Shaping an antibody against the nuclease YqgF

A proline in a loop just beyond a helix is the landmark of this site on YqgF, the pre-16S rRNA-processing nuclease of Cyanophyceae. Around its rigid ring lies a mix of nonpolar, polar and acidic side chains, and facing them is the binder, an antibody Fv. All structures and outcomes here, however plausible, are computed rather than measured.

Target sequence: MLVGFDPGRDKCGIAVVTEDGTVQYRAVVVAEEAIATLEHLCQQFAPTLVVMGDQTTARQWQQTLENHLPIPVVLVDERYSSLEARERYWQLHPPRGLIQLIPQSLRRIPGPIDDIVALILLERWRSQP

Starting design: VH: QVQLVQSGGGVVQPGRSLKLSCLASGYTSNLYFMNWVKQRPGRGLEWIGRINGFTDKIHYNQDFKDRFTISRDKSKNTLYLQMNSLRPEDTAVYYCARGFSSRLLDWGQGTLVTVSS VL: DIQMTQSPSTLSASVGDRVTITCKASENVLIYVSWYQQKPGKAPKLLIYGASKLATGVPSRFSGSGSGTDFTLTISSLQPDDFATYYCGQRYDSQYTFGQGTKVEVK

Predicted complex (target, then binder):
Amino acid sequence: MLVGFDPGRDKCGIAVVTEDGTVQYRAVVVAEEAIATLEHLCQQFAPTLVVMGDQTTARQWQQTLENHLPIPVVLVDERYSSLEARERYWQLHPPRGLIQLIPQSLRRIPGPIDDIVALILLERWRSQP
Amino acid sequence: QVQLVQSGGGVVQPGRSLKLSCLASGYTSNLYFMNWVKQRPGRGLEWIGRINGFTDKIHYNQDFKDRFTISRDKSKNTLYLQMNSLRPEDTAVYYCARGFSSRLLDWGQGTLVTVSS
Amino acid sequence: DIQMTQSPSTLSASVGDRVTITCKASENVLIYVSWYQQKPGKAPKLLIYGASKLATGVPSRFSGSGSGTDFTLTISSLQPDDFATYYCGQRYDSQYTFGQGTKVEVK
């Protein structure tokens, strides 16, 4: 089991996948509840690794997670992960009705996609040689 | 059922060493932190340090870092506190505690160490 | 290190009283505060974690509140089993610091 974590100021994205990439959990949570959620997921799924993006505040978040969780935290390249997550949203939630007529780049996503970013970070980690 | 069974205490002279043990059972040890906590007679609680059950990374309270060493033996499920250059102010009950984040979930029964001339 | 200051140090109360114990952190610790009960000759027992969450098996007369620097443990109606010493503890950073304790005694 692996955990993907996309930290943010207000909201955080969380995903749990099997070693072969099967999604077991994904959610967007308020940032103040992120550590408590990760604690619960560690007890439920016994993951062996947290994967997160390498953005500017990554070292602070990595240290915070390592203070609270026993499993290690690794960083991956997060550049363009939000753009990729927007594209992935429509693959996971195919458009219906008149929305299908709007080009994908112009469609409005109805909510946060931080959990999809977490999945993309996990895919990037698993794809490394 | 989680159990933390402590041993290794006693009466020792100042300047000597002592090694405390904490035998753990009833849980998956690599999913938790293991802590040592000191309590002098009639006094409050003082955190000594912890070991990460997954990575073996150790964090110490600075006041203990120079004389006390935390270690464990995975094959015996046993946590250790090595105490060197003991002083009279080290006279205390020492607890091991299983932790996760800010929670010290389960505590051993405590081990009395008395440092006296 | 983040210092945790409890008040009062000693509190005399009767069965049925509402008891309030406070803990003040020297720096913002968000919600990473736990409360422990200790009876003489026994190990501490976890009561509250995450500032307000009740630990398993702890009676509902115990409650916790607060965030940032100011935290409160409340016993809504004191029972005979509740005469003990209470400690707050924080682990917002890599250190774990405890308050000095509050002894709740029979009036």

H: and L: mark the binder's heavy and light chains, each numbered sequentially; target residues have no prefix. Initially, H:F33, H:N52, H:F54 and H:F100 surround the proline, P70, while H:S101 and H:R103 engage E39. Each candidate is built from and compared with the baseline, the best design so far. Its replacements carry forward only if it becomes the new baseline.

Problem 1. True or false: H:F33→I weakens predicted binding.

Solution. True, by a wide margin. In CDR-H1, the phenylalanine rests against H68, L69 and P70, whereas the isoleucine candidate has no reliable placement. A smaller, branched side chain probably cannot cover this stretch as a flat ring does.

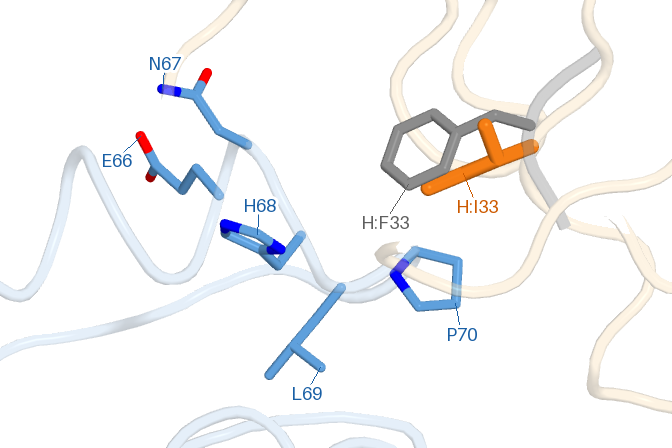
H:F33→I, with the old side chain gray, the new one orange and target residues E66 to P70 blue. Each close-up shows one of several predicted models, with close polar atoms joined by dashes; only those that persist from model to model count as bonds in the text.

Problem 2. Claim: H:S101→H binds better than the baseline in the model. Agree or disagree?

Solution. Disagree; predicted binding is far worse. This CDR-H3 serine hydrogen-bonds to E39 and H68, and its backbone pairs with that of H68. Histidine leaves the binding geometry uncertain, perhaps because its ring is too bulky for so close an approach.

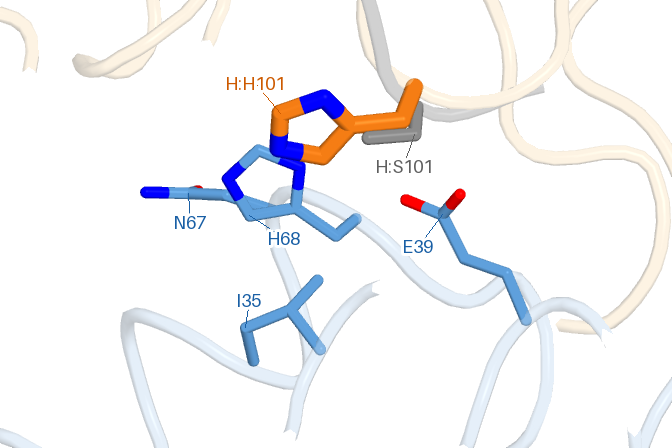
H:S101→H overlaid on the earlier pose, near E39 and H68.

Problem 3. With H:Y32→Q, H:F54→Y and H:F100→W, would the modelled complex be more or less stable?

Solution. Much less stable, by prediction. H:Y32 only grazes the target, but H:F54 in CDR-H2 covers T48 and P70 to P72, and H:F100 in CDR-H3 meets E39 and P70. Enlarging both rings may crowd the proline, though no dependable structure emerges to show it.

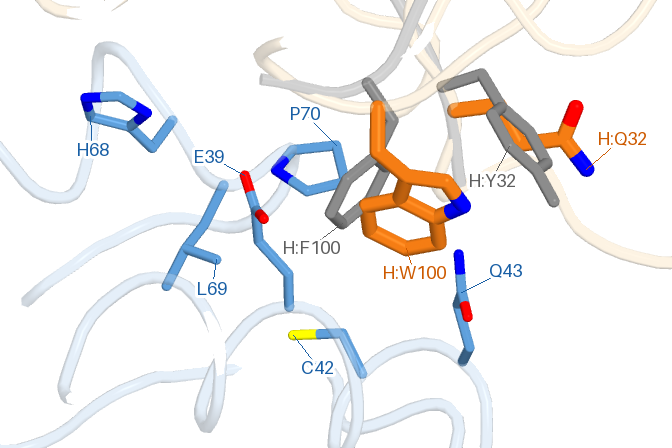
H:F100→W and H:Y32→Q near E39, Q43 and P70.

Problem 4. Does H:F33→W weaken or strengthen the predicted association?

Solution. It weakens it greatly. The fit against H68, L69 and P70 gives way to an uncertain placement. Since isoleucine also fares badly, this position seems to need phenylalanine's size and shape as well as its nonpolar character.

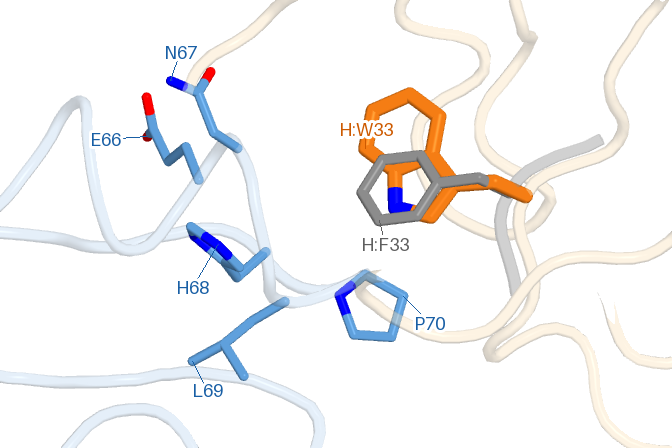
H:F33→W beside H68, L69 and P70.

Problem 5. What is your verdict on H:Y32→Q, H:F33→V and L:R91→Q: help, hindrance or neither?

Solution. A major hindrance to predicted binding. The candidate gives up the H:F33 ring and the CDR-L3 arginine that hydrogen-bonds to the N67 backbone, and it finds no convincing fit. The lost ring is a likely culprit, but the effects cannot be separated.

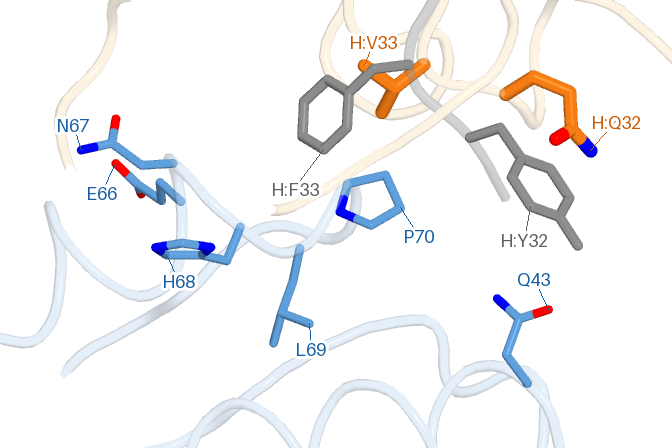
H:F33→V and H:Y32→Q overlaid on the earlier pose, near Q43, H68 and P70.

Problem 6. Would L:D93→N disrupt binding?

Solution. No, it enhances predicted binding and becomes the baseline. This CDR-L3 residue only brushes N67 before and after, so its own contacts do not explain the gain. Elsewhere, H:R50 acquires a hydrogen bond to the N67 backbone; removing a negative charge may free that arginine to face the target.

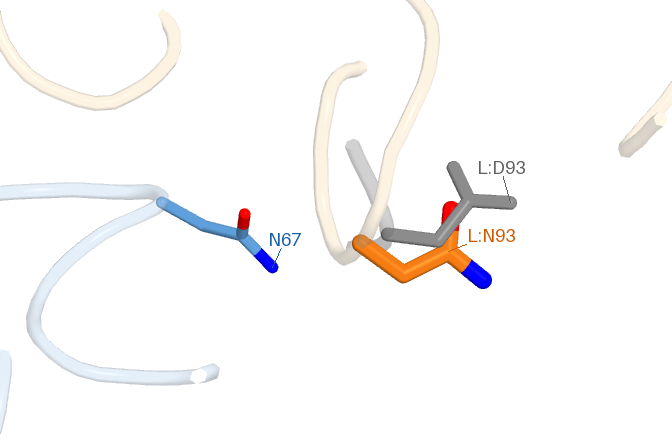
L:D93→N beside N67.

Problem 7. True or false: H:F100→W alone makes a weaker binder.

Solution. True, it is predicted to be weaker. Tryptophan keeps P70 but trades E39 for C42 and Q43. Although H:L31 now meets P70 and H:K57 forms a salt bridge with E66, H:S101 loses its backbone pairing with H68. The larger ring may nudge CDR-H3 out of position.

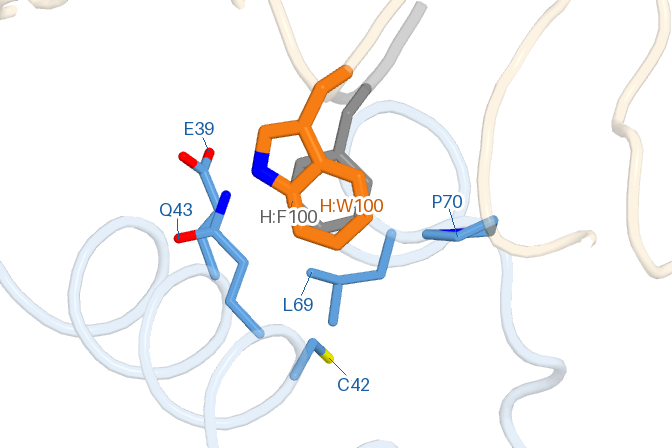
H:F100→W among E39, C42, Q43 and P70.

Problem 8. Claim: H:Y32→R, L:N93→E and L:S94→N improve on the baseline. Agree or disagree?

Solution. Disagree; computed binding is far worse. The old residues merely skim P70 or N67, and the candidate cannot be placed reliably, so contacts explain little. One possibility is that glutamate restores an unwelcome negative charge at L:93.

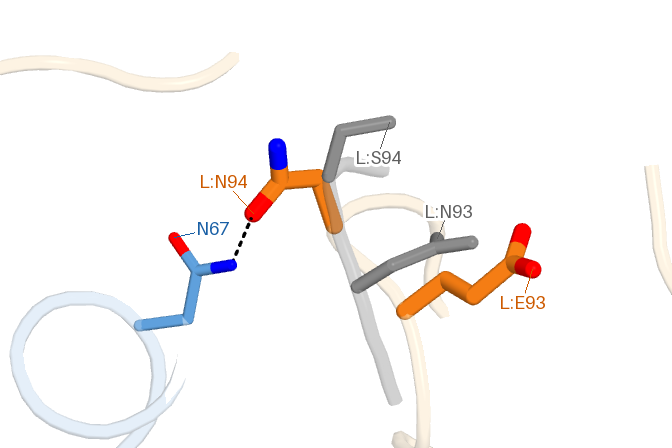
L:S94→N and L:N93→E near N67.

Problem 9. If H:Y32→R, H:R50→L and H:N52→M went in, would the complex be more or less stable?

Solution. It is predicted to be far less stable. In CDR-H2, H:R50 and H:N52 hydrogen-bond to the backbone of N67 and P70, respectively. Leucine and methionine side chains cannot donate such bonds, which may be why no clear binding arrangement remains.

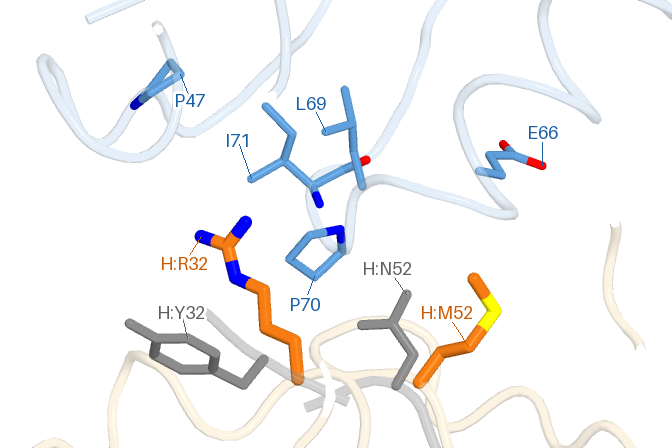
H:Y32→R and H:N52→M overlaid on the earlier pose, near P47, P70 and I71.

Problem 10. Does H:S101→N weaken or strengthen the modelled association?

Solution. It weakens it sharply. Asparagine holds on to H68 but loses serine's contacts with E39. H:F54 also slips off T48, P70 and I71, and new contacts from H:F100 and H:R103 do not compensate. As with histidine, the likely lesson is that space here is tight.

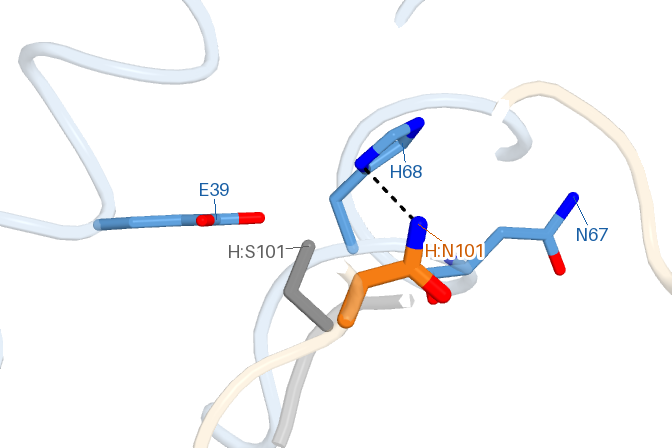
H:S101→N with E39, N67 and H68.

Problem 11. Are H:F33→N, H:S102→L and L:Y92→N a help, a hindrance or neither?

Solution. A large predicted hindrance. In the baseline, H:S102 grazes H68 and L:Y92 bonds to it through the backbone; the candidate has no trustworthy geometry. Exchanging the H:F33 ring for a small polar amide plausibly costs packing, though the other replacements may contribute.

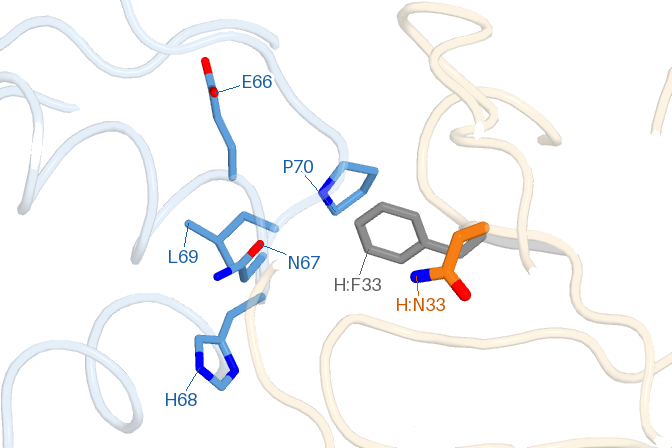
H:F33→N overlaid on the earlier pose, beside H68, L69 and P70.

Problem 12. Would H:L31→F, H:F54→T and H:T55→V disrupt binding?

Solution. Yes, predicted binding is severely disrupted. H:L31 and H:T55 hardly reach P70, while H:F54 spreads across T48 and P70 to P72. Threonine is probably too small to do likewise, but the new complex is too uncertain to assign blame.

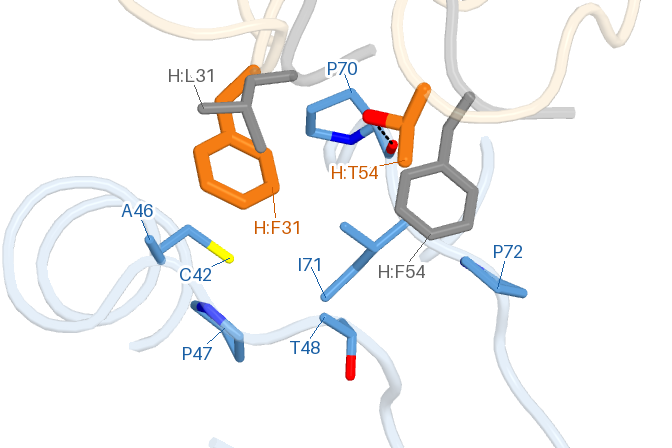
H:L31→F and H:F54→T near C42, T48 and P70 to P72.

Problem 13. True or false: H:L31→V, H:N52→S and L:A55→Q weaken binding.

Solution. False; predicted binding strengthens, and this becomes the baseline. Where leucine skimmed P70, valine in CDR-H1 nestles against the nonpolar C42, A46 and I71. Serine preserves the bond to the P70 backbone, and L:55 in CDR-L2 makes no lasting contact either way.

Nearby, H:T55 gains I71 and H:F100 gains C42, while L:Y49 bonds to H40. In exchange, H:F54 leaves P70, and H:S101 loses its E39 packing and its backbone pairing with H68. The shorter side chains may let the interface resettle, but no single replacement can take the credit.

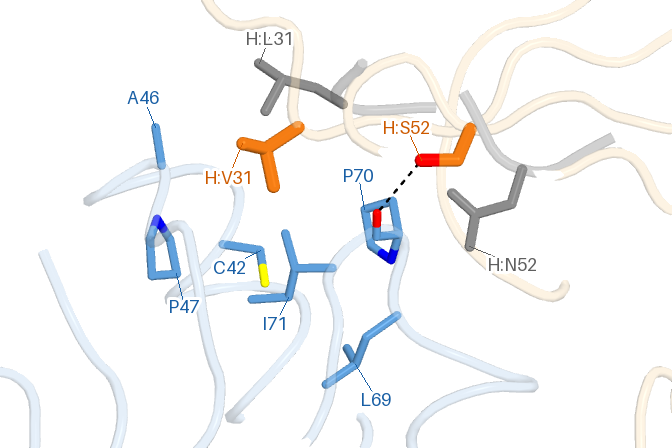
H:L31→V and H:N52→S with C42, A46, P70 and I71.

Problem 14. Claim: H:F54→M, L:Y32→K and L:S94→R make a better binder. Agree or disagree?

Solution. Disagree; it is expected to bind far worse. Flexible chains replace the H:F54 ring on T48, I71 and P72 and the L:Y32 ring, in CDR-L1, on I35 and H68. Lost packing or added positive charge could explain why no credible fit is found.

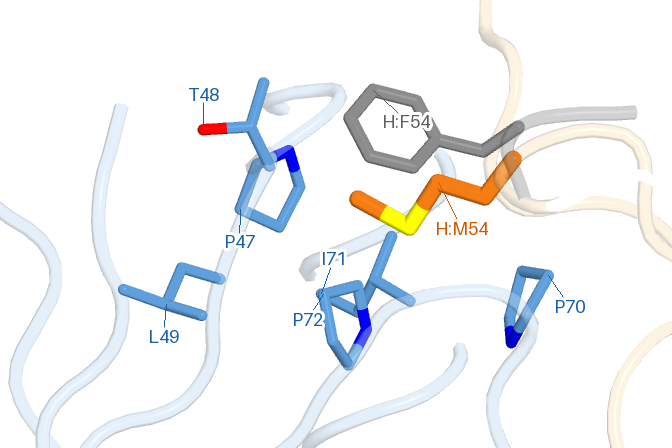
H:F54→M overlaid on the earlier pose, near T48, I71 and P72.

Problem 15. Would H:T55→Y, L:Y49→Q and L:R91→Q leave the complex more or less stable?

Solution. Less stable in the model. Tyrosine at H:55 extends the contact with I71 to P70 and P72, but framework position L:49 loses its hydrogen bond and packing with H40. That loss may outweigh the gain. L:91 makes only glancing contact before and after.

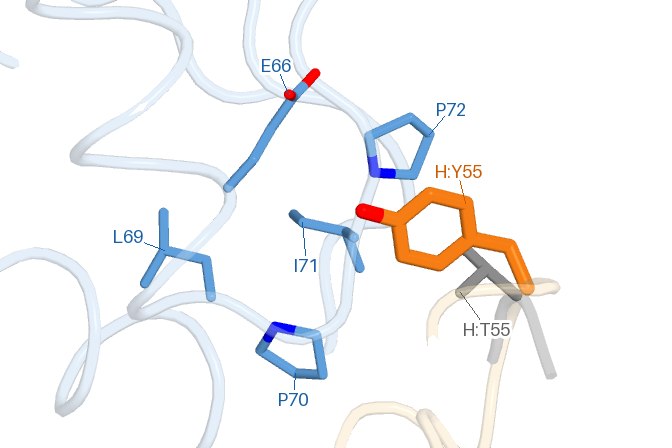
H:T55→Y beside P70, I71 and P72.

Problem 16. Does L:Y32→R weaken or strengthen the computed association?

Solution. It weakens it greatly. Tyrosine lies against I35 and H68, and with arginine the binder's position becomes doubtful. In these surroundings, a flexible, positive side chain seems a poor substitute for the ring.

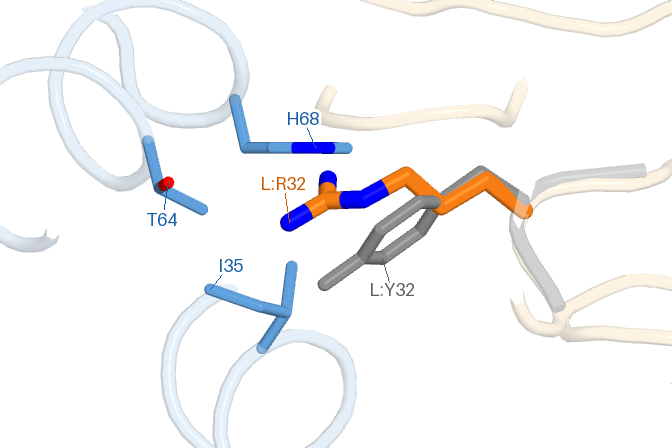
L:Y32→R overlaid on the earlier pose, near I35, T64 and H68.

Problem 17. What is your verdict on H:R103→Y, L:Y32→R and L:R91→G: help, hindrance or neither?

Solution. A help to predicted binding, and all three are kept. H:103 in CDR-H3 trades its salt bridge with E39 for a hydrogen bond to Q43. L:R32 retains packing against I35 but not H68, which L:G91 only brushes. The backbones of H:S101 and H:S102 now bond to E39, and the H:S101 bond to H68 shifts to that residue's backbone.

L:Y32→R is harmful alone, so its companions evidently change the context. Removing two other arginines may relieve crowding or charge repulsion, although their separate roles are untested.

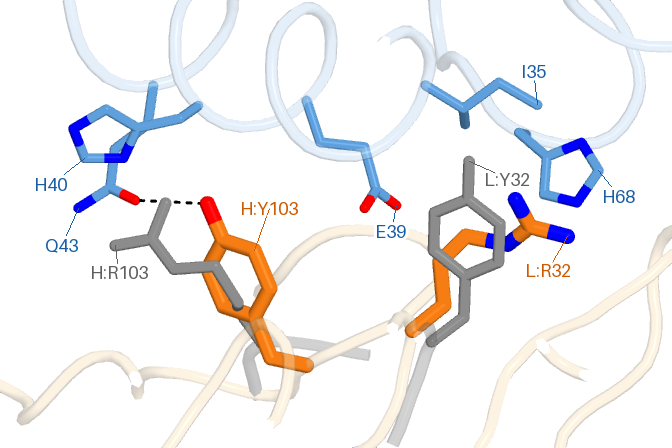
L:Y32→R and H:R103→Y near I35, E39 and Q43, with the old binder overlaid on the new pose.

That candidate is the best overall, with predicted binding far better than at the start. It carries H:L31→V, H:N52→S, H:R103→Y, L:Y32→R, L:A55→Q, L:R91→G and L:D93→N.

Final design: VH: QVQLVQSGGGVVQPGRSLKLSCLASGYTSNVYFMNWVKQRPGRGLEWIGRISGFTDKIHYNQDFKDRFTISRDKSKNTLYLQMNSLRPEDTAVYYCARGFSSYLLDWGQGTLVTVSS VL: DIQMTQSPSTLSASVGDRVTITCKASENVLIRVSWYQQKPGKAPKLLIYGASKLQTGVPSRFSGSGSGTDFTLTISSLQPDDFATYYCGQGYNSQYTFGQGTKVEVK

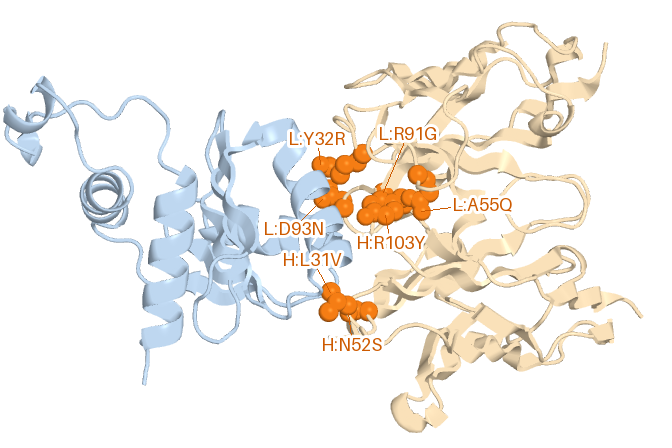
The final complex, with the target pale blue, the binder pale orange and side chains that differ from the start as orange spheres.

For this target, the predictions favor closely fitted nonpolar side chains around the proline: phenylalanine at H:33 against H68 to P70, at H:54 against T48, I71 and P72, and at H:100 against E39, C42 and Q43, with a compact valine at H:31. The evidence is most direct for H:33 and H:100, which were each varied alone.

They also favor small serines at H:101 and H:102 to bond with E39, donors at H:50 and H:52 for the backbone of N67 and P70, and neutral asparagine over an acid at L:93. Tyrosine at H:103, reaching Q43, and arginine at L:32, against I35, are supported only as a set with glycine at L:91.

The predictions disfavor resizing the central rings, enlarging H:101, stripping hydrogen-bonding groups from H:50, H:52 or L:49, and adding positive charge at L:32 while H:R103 and L:R91 both remain.